Editing a minibinder against proline iminopeptidase

The target is proline iminopeptidase, an enzyme that removes N-terminal proline from peptides. Its site combines a largely acidic helical surface with a pocket lined by loops and hydrophobic side chains.

Target sequence: MKQKNELLPQGKMVQVRGKKLYVEMYGSLKNHPVLFLHGGPGEMCFDFSYHQAHKLQDFFRLIAIDQRGVGRSEEIRQEEQFGLRDIIEDCEELRKMLQIEKWSVIGHSFGGFLALLYSIMYPQSIQKIIFEGPTFDFALTSRALLKKTGALLKEYGKKQQGNECIAIAESDANSAELLEAYLKLRDGLEEKRMEIYNYVEDETDYSLYSDEEWEEFYDRSDTHFTRLKEEGAVHQSLLSKLKDVKNSMLLIIGKHDVVTCETQIQTFNRDAQNGKLIVFEESGHTPHYEAADRFAEVVIDFLK

Starting binder, 79 residues: MKRKPPTPESEREAREKAEELLRLIEEGGGKEAYRISSLLHDFRLEFGAFPDYVKQVRRRFRRKFRDVFSKSELFGFLR

The predicted pose of the binder on its target:
């Protein structure tokens, strides 16, 4: 077992558009460059790098970031302007700073939303796209999460709370209302809450950072997510934009994940001009740690 | 669950609610953590115009209940 300091990711603080972003870089500069975009919003690239960097670094020039205001990146200050497109502009500026003509992008969850948006705004900067358990539509995803939560609550004997989740999921509530309902009502599952997402337990070693460091990470990441919710651009569906993307696209779905709900999967299959779908039968929301070896194999095969 | 605009009255309400939540956190045990989390969610939605009060309550909650939640549970919407 490696010592704590030897196991810590070795990222660098890079000044991007007036903020210091935490950036991890792996692999030879001569390898095909790949950007990883984490989800959450506000999750950090920590678990991805922990499980994937050593598997991918011999094949790619892997760049993984904590997005603006997330985790190890500099905080978003109260007076500062911040919105969804700033994340994309940061990616584009970083690409230029690293002298990368085109890179492939892997987006997990909300990072899939960002990857799609990036490809729409800057198609010339993108080679191939991998979506891992993406959302393309926050409203559809929130409805699916409420339905899953409701079903689990009923399974565990909380029928009234479960019925509330399902009623809201089937209501005319807007995307913001659905999101906030989900964030509140999932707490009814108590210690079972991660069953919404995980089929295989998360084995990431979070003790690599102290509790005090995690507290700082949470504070920054919560501000990041709060500001995205306040701006509201995340509630504008990108699902109809899949037909406009010419880049080669791979959709990776855990069989047990509900974030990329059936409607979104069907739309990808129908509308993605250059799309491929792979289902991980023994994964939920996060194949990159639920089936880390197979995830790496699929990434290498698709991006080579 | 609309955010209240910042007025002297809504600030007083935010302060009073924050003080109530801090007391619940201090007095609560691990089995109350998820109920308090849900109350904190309501507070953040209603009084988000007062980020210092919200941050104060969130920090105390996380310090008190850090052993109840996995680190990944405390992030974001989709995780």
């Amino acid at each position: 077992m490696k010592q704590k300091n030897e196991l810590l990711p070795q990222g660098k603080m890079v000044q991007v558009r007036g903020k210091k972003l935490y950036v991890e870089m792996y692999g030879s500069l001569k390898n095909h460059p790949v950007l990883f975009l984490h989800g959450g919003p506000g999750e950090m690239c920590f678990d991805f790098s922990y499980h994937q960097a050593h598997k991918l670094q011999d094949f790619f020039r892997l760049i993984a970031i904590d997005q603006r205001g997330v985790g190890r990146s500099e905080e978003i200050r109260q007076e500062e302007q911040f919105g969804l497109r700033d994340i994309i502009e940061d990616c584009e500026e970083l690409r230029k700073m690293l002298q990368i003509e085109k890179w492939s992008v892997i987006g997990h969850s909300f990072g899939g939303f960002l990857a799609l948006l990036y490809s729409i705004m800057y198609p010339q900067s993108i080679q191939k796209i991998i979506f891992e358990g993406p959302t393309f539509d926050f409203a559809l995803t929130s409805r699916a999460l409420l339905k899953k939560t409701g079903a689990l609550l009923k399974e565990y004997g909380k029928k009234q709370q479960g019925n509330e989740c399902i009623a809201i999921a089937e209501s005319d509530a807007n995307s913001a209302e659905l999101l906030e309902a989900y964030l509140k009502l999932r707490d009814g599952l108590e210690e079972k809450r991660m069953e919404i997402y995980n089929y295989v337990e998360d084995e990431t070693d979070y003790s690599l950072y102290s509790d005090e460091e995690w507290e700082e990470f949470y504070d920054r990441s919560d501000t990041h997510f709060t500001r995205l919710k306040e701006e509201g651009a995340v509630h504008q569906s990108l699902l109809s934009k899949l037909k406009d993307v010419k880049n080669s696209m791979l959709l990776i779905i855990g069989k047990h994940d509900v974030v990329t709900c059936e409607t979104q999967i069907q739309t990808f299959n129908r509308d993605a001009q250059n799309g491929k779908l792979i289902v991980f039968e023994e994964s939920g929301h996060t194949p990159h740690y639920e089936a880390a070896d197979r995830f790496a194999e699929v990434v290498i095969d698709f991006l080579k | 669950m609309k955010r209240k605009p910042p007025t002297p009255e809504s600030e007083r309400e935010a302060r009073e609610k924050a003080e109530e939540l801090l007391r619940l956190i201090e007095e609560g045990g691990g089995k109350e953590a998820y109920r308090i989390s849900s109350l904190l969610h309501d507070f953040r939605l209603e009084f988000g115009a007062f980020p210092d009060y919200v941050k104060q309550v969130r920090r105390r909650f996380r310090r008190k209940f850090r052993d109840v939640f996995s680190k990944s549970e405390l992030f974001g919407f989709l995780r």

The binder presents its second and third helices and a C-terminal tail to this site. The structures are predictions, and every change in binding is computed from them, not measured. Edited residues always belong to the binder, and the partners they touch to the target.

1. R66Y replaces a helix 3 arginine that forms a salt bridge with target D211. The variant is expected to be a much weaker binder than the starting design. Tyrosine finds no stable partner, probably because a neutral ring cannot replace the charge pairing.

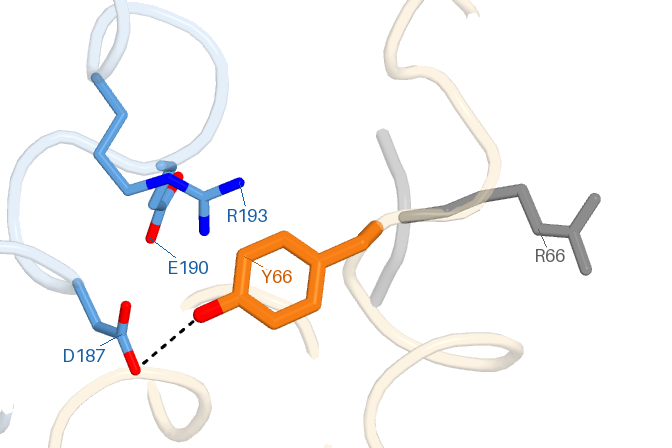
R66Y near target D187, E190 and R193, with the old side chain gray, the new one orange and target residues blue. These views use one predicted model apiece and draw its polar contacts as dashes; the text follows the consensus of the predictions, so the two can differ.

2. L78S shortens a tail leucine that nestles against target S109, F110, T135 and V259. Predicted binding is essentially unchanged. Serine only grazes R186, M194 and Y197, so the leucine's apparently snug fit may be worth little. The starting design stays.

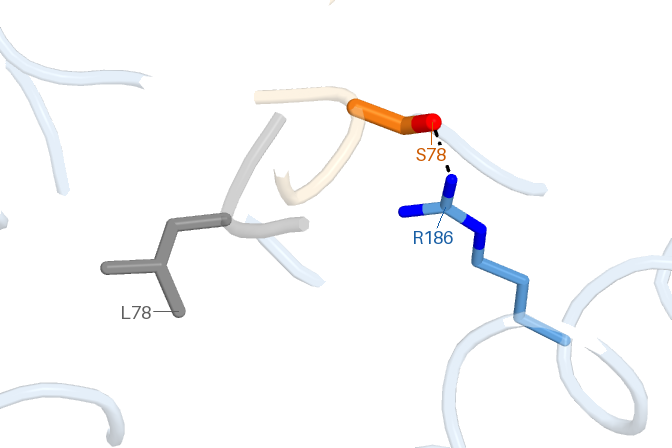
L78S beside target R186.

3. R59Q, E73P and R79K come together. On helix 3, R59 pairs with target D219; in the tail, E73 pairs with R193, and R79 with E43 and D47. The predicted effect is positive, and this becomes the running best. Q59 hydrogen-bonds to D219, K79 keeps both salt bridges, and P73 now rests against Y206 and W214. Proline may stiffen the tail while offering a nonpolar face to these rings, but the trial cannot apportion credit.

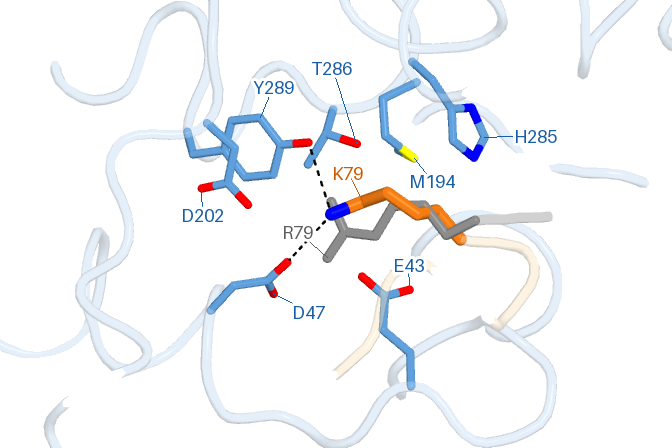
R79K among target E43, D47, M194 and Y289.

4. R66T removes an arginine that, in the running best, bridges both target D211 and E215. This is predicted to weaken binding. Threonine makes no lasting contact, presumably lacking both the reach and the charge for these carboxylates.

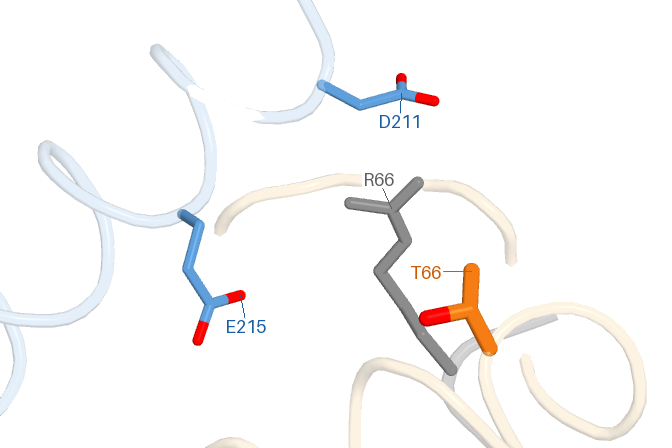
R66T with target D211 and E215.

5. P73A swaps out the proline lying against target Y206 and W214. The predicted effect is negative. Alanine leaves those rings for M194 and a backbone hydrogen bond to R193, close to where the original glutamate sat. That suggests proline itself helps position the tail.

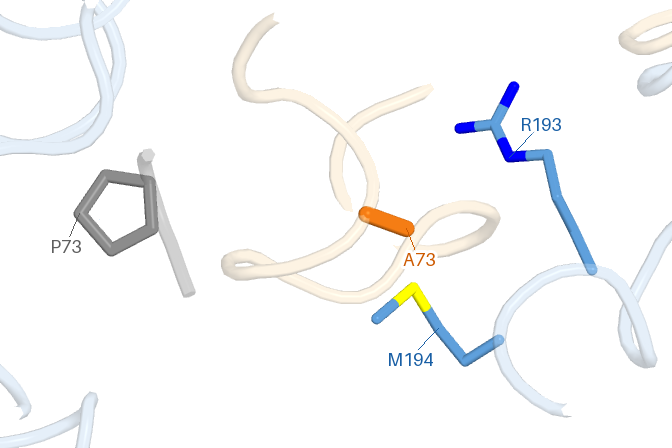
P73A beside target R193 and M194.

6. H41Y, F77V and L78N alter helix 2 and the tail. H41 hydrogen-bonds to target E180 and leans on L183 and K184; in the running best, F77 lies against S221 and D222, while L78 only brushes the target. The combination is expected to be a far weaker binder. Y41 retains the same neighbours but loses the bond to E180's backbone, V77 hardly engages, and N78 makes a backbone hydrogen bond to R186. The histidine's lost bond could matter, though no variant tests it alone.

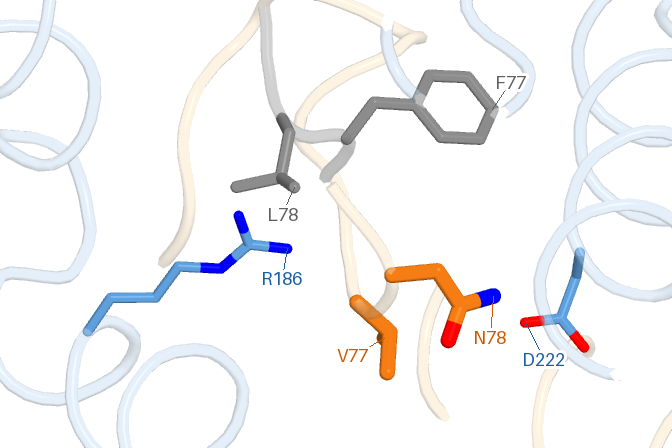
F77V and L78N with target R186 and D222.

7. F69Y, G76F and L78Y each put in an aromatic residue. F69, on helix 3, touches target D187 and E190, G76 bonds through its backbone to R186, and L78 is loosely engaged. Together they are predicted to weaken binding. Yet Y69 reaches R193, F76 meets Y218, and Y78 settles among F138, T141 and L145, hydrogen-bonding to S142. These added contacts do not explain the loss.

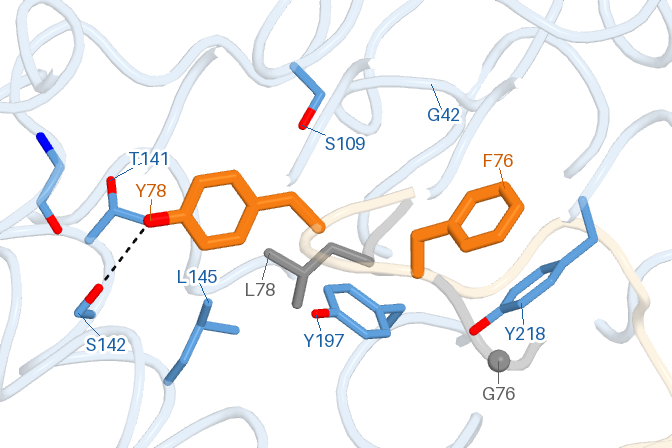
L78Y and G76F with target F138, T141, S142, L145 and Y218.

8. D42T, F69R and K79Y change a helix 2 aspartate paired with target K184, the phenylalanine against D187 and E190, and the terminal lysine paired with E43 and D47. The predicted effect is strongly negative. The binder can no longer be placed reliably, so its new contacts are unknown. Removing charge pairs at two separate places is one plausible cause.

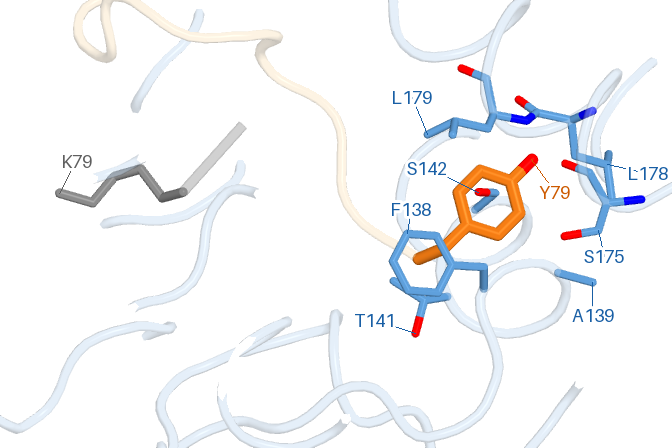
K79Y, overlaid on the earlier design's pose, near target F138, T141, S142 and L179.

9. Q59M replaces the glutamine that hydrogen-bonds to target D219. The variant is expected to bind about as well as the running best, which is retained. Methionine lies along E215, Y218 and D219, perhaps making up in surface contact for the missing hydrogen bond.

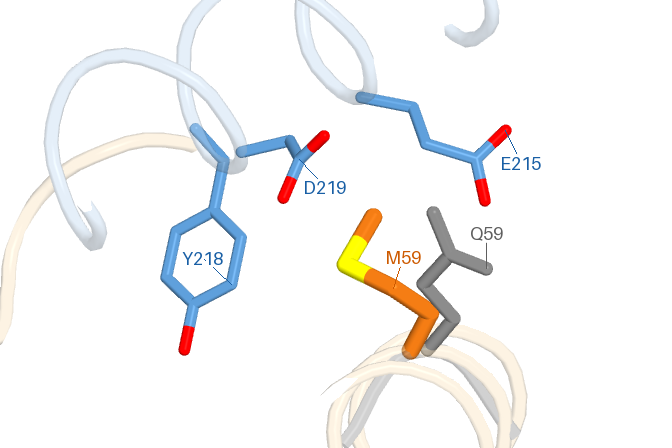
Q59M with target E215, Y218 and D219.

10. R66K exchanges the arginine bridging target D211 and E215 for lysine. The predicted effect is neutral, and arginine stays. Lysine holds on to D211 alone. Set beside tyrosine and threonine, this suggests that a long, positively charged side chain is what counts here.

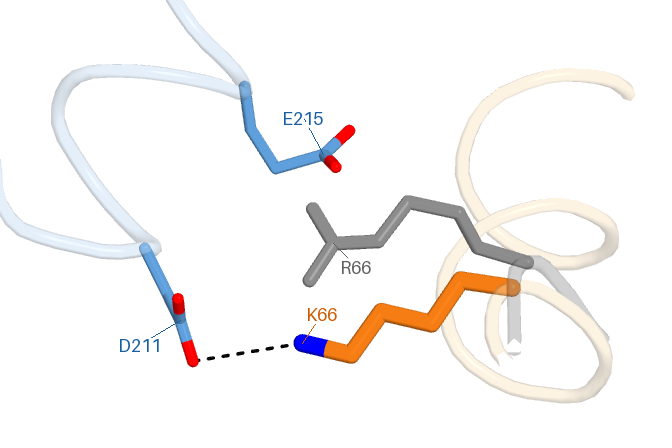
R66K with target D211 and E215.

11. F77Q takes away the tail ring next to target S221 and D222. Predicted binding hardly moves, and the edit is not kept. Glutamine merely skims R193, implying that the ring contributes little in this design.

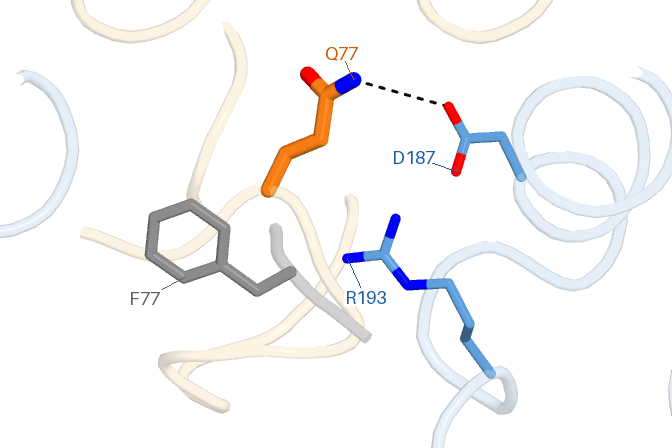
F77Q near target D187 and R193.

12. G76E adds a side chain where the tail's backbone bonds to target R186. It is predicted neither to strengthen nor to weaken binding, so glycine remains. The backbone bond survives and glutamate touches Y218, while binder K79 loses its salt bridge to D47. The gains and losses may cancel.

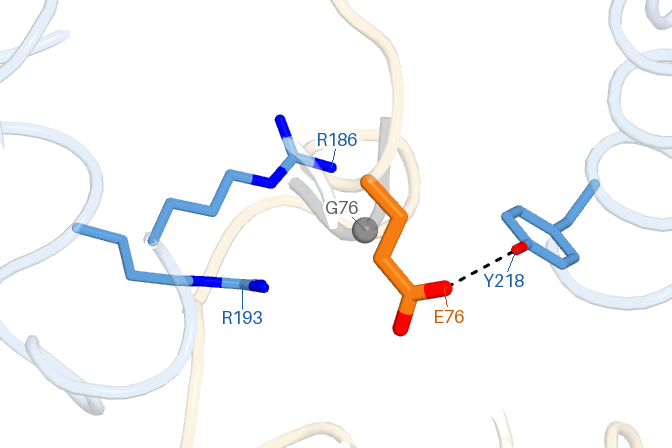
G76E with target R186, R193 and Y218.

13. L45F enlarges a helix 2 leucine resting on target E180. The predicted effect is negligible, and leucine is kept. Phenylalanine touches the same residue, so its extra bulk apparently finds nothing more to grip.

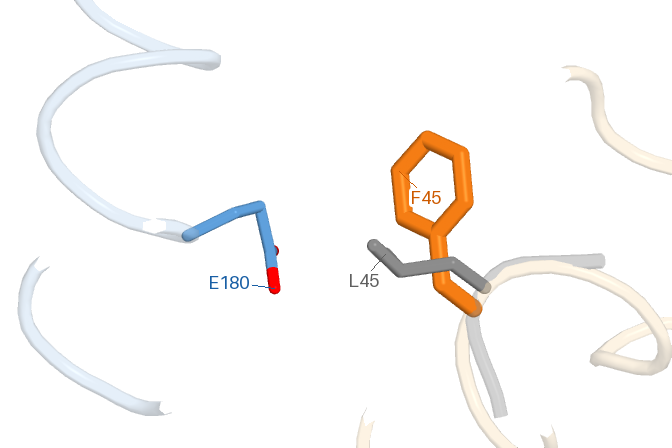
L45F beside target E180.

14. Y34H, F69K and P73T replace three ring-bearing residues. Y34, on helix 2, contacts target Q161, D187 and G188; F69 contacts D187 and E190; and P73 contacts Y206 and W214. This is predicted to weaken binding sharply, and no trustworthy pose emerges. Losing the proline may contribute, as in trial 5. This is also the second variant with a positive charge at binder position 69 to lose its pose, though both carry other edits.

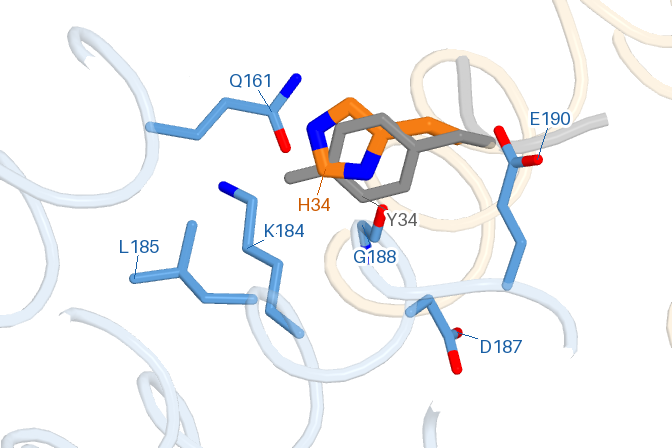
Y34H among target Q161, K184, D187, G188 and E190.

15. R44N, P73M and F77V span helix 2 and the tail. R44 pairs with target D222 and hydrogen-bonds to T226, P73 sits against Y206 and W214, and F77 against S221 and D222. The result is expected to be a weaker binder. The pose shifts: N44 has no consistent partner, V77 meets G40 and R186, and M73 moves to R193 and M194, as alanine did. Loss of the arginine, the proline or both could be responsible.

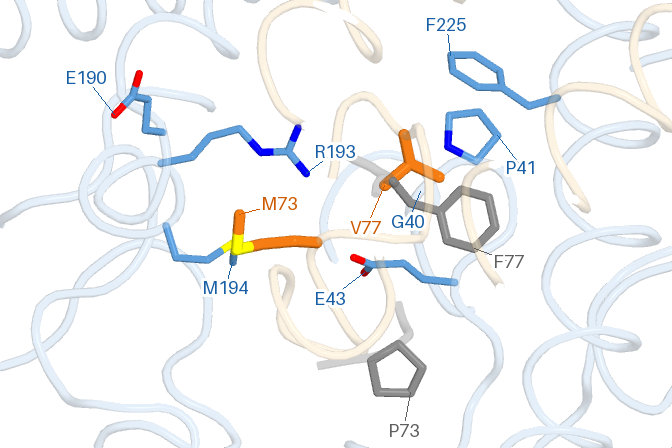
F77V and P73M with target G40, P41, R193 and M194.

16. R3Y replaces an arginine in the N-terminal loop that forms a salt bridge with target E230. It is predicted to strengthen binding and is carried forward. Tyrosine both hydrogen-bonds to E230 and lies against it. At this flexible end of the binder, a ring may give a steadier contact than an exposed ion pair.

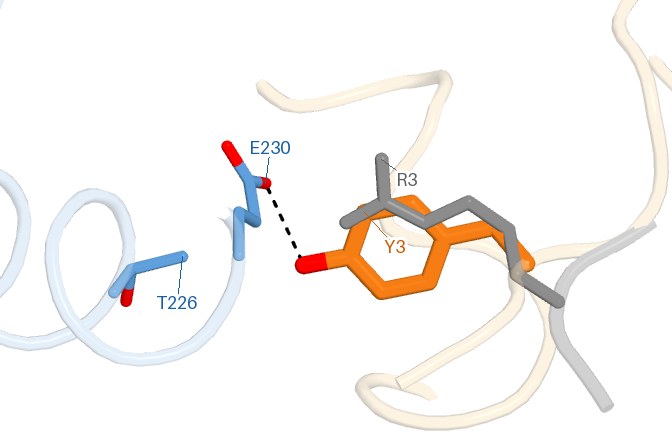
R3Y with target T226 and E230.

The best design overall comes from trial 16 and carries R3Y, R59Q, E73P and R79K. It is expected to be a much stronger binder than the start, and its interface is modelled with confidence.

Final binder: MKYKPPTPESEREAREKAEELLRLIEEGGGKEAYRISSLLHDFRLEFGAFPDYVKQVRQRFRRKFRDVFSKSPLFGFLK

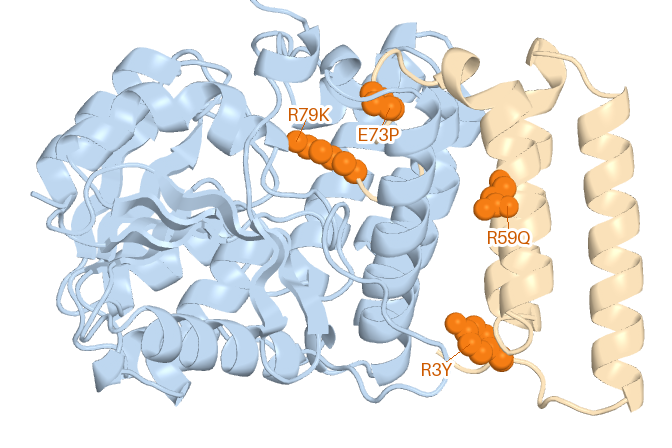
The final complex, target pale blue and binder pale orange, with side chains that differ from the start as orange spheres.

The predictions favor a long, positive side chain at binder position 66 facing target D211 and E215, proline at 73 against Y206 and W214, and tyrosine at 3 against E230. Charge need not sit opposite every carboxylate: at 59, glutamine and methionine serve about equally beside D219.

Binder R58 and R62 also pair with the acidic surface, but are untested. Binder Y34, H41, D42, R44 and F69 hold the rest of the helical interface; they were changed only in combinations, all predicted to weaken binding, so keeping them is the cautious choice. Binder positions 45 and 76 to 78 tolerate the single substitutions tried, and the tail's last residues, including K79, change partners between models, making those contacts a poor guide. The predictions argue against neutral residues at 66, replacing the proline at 73, and adding aromatic bulk simply to gain contacts.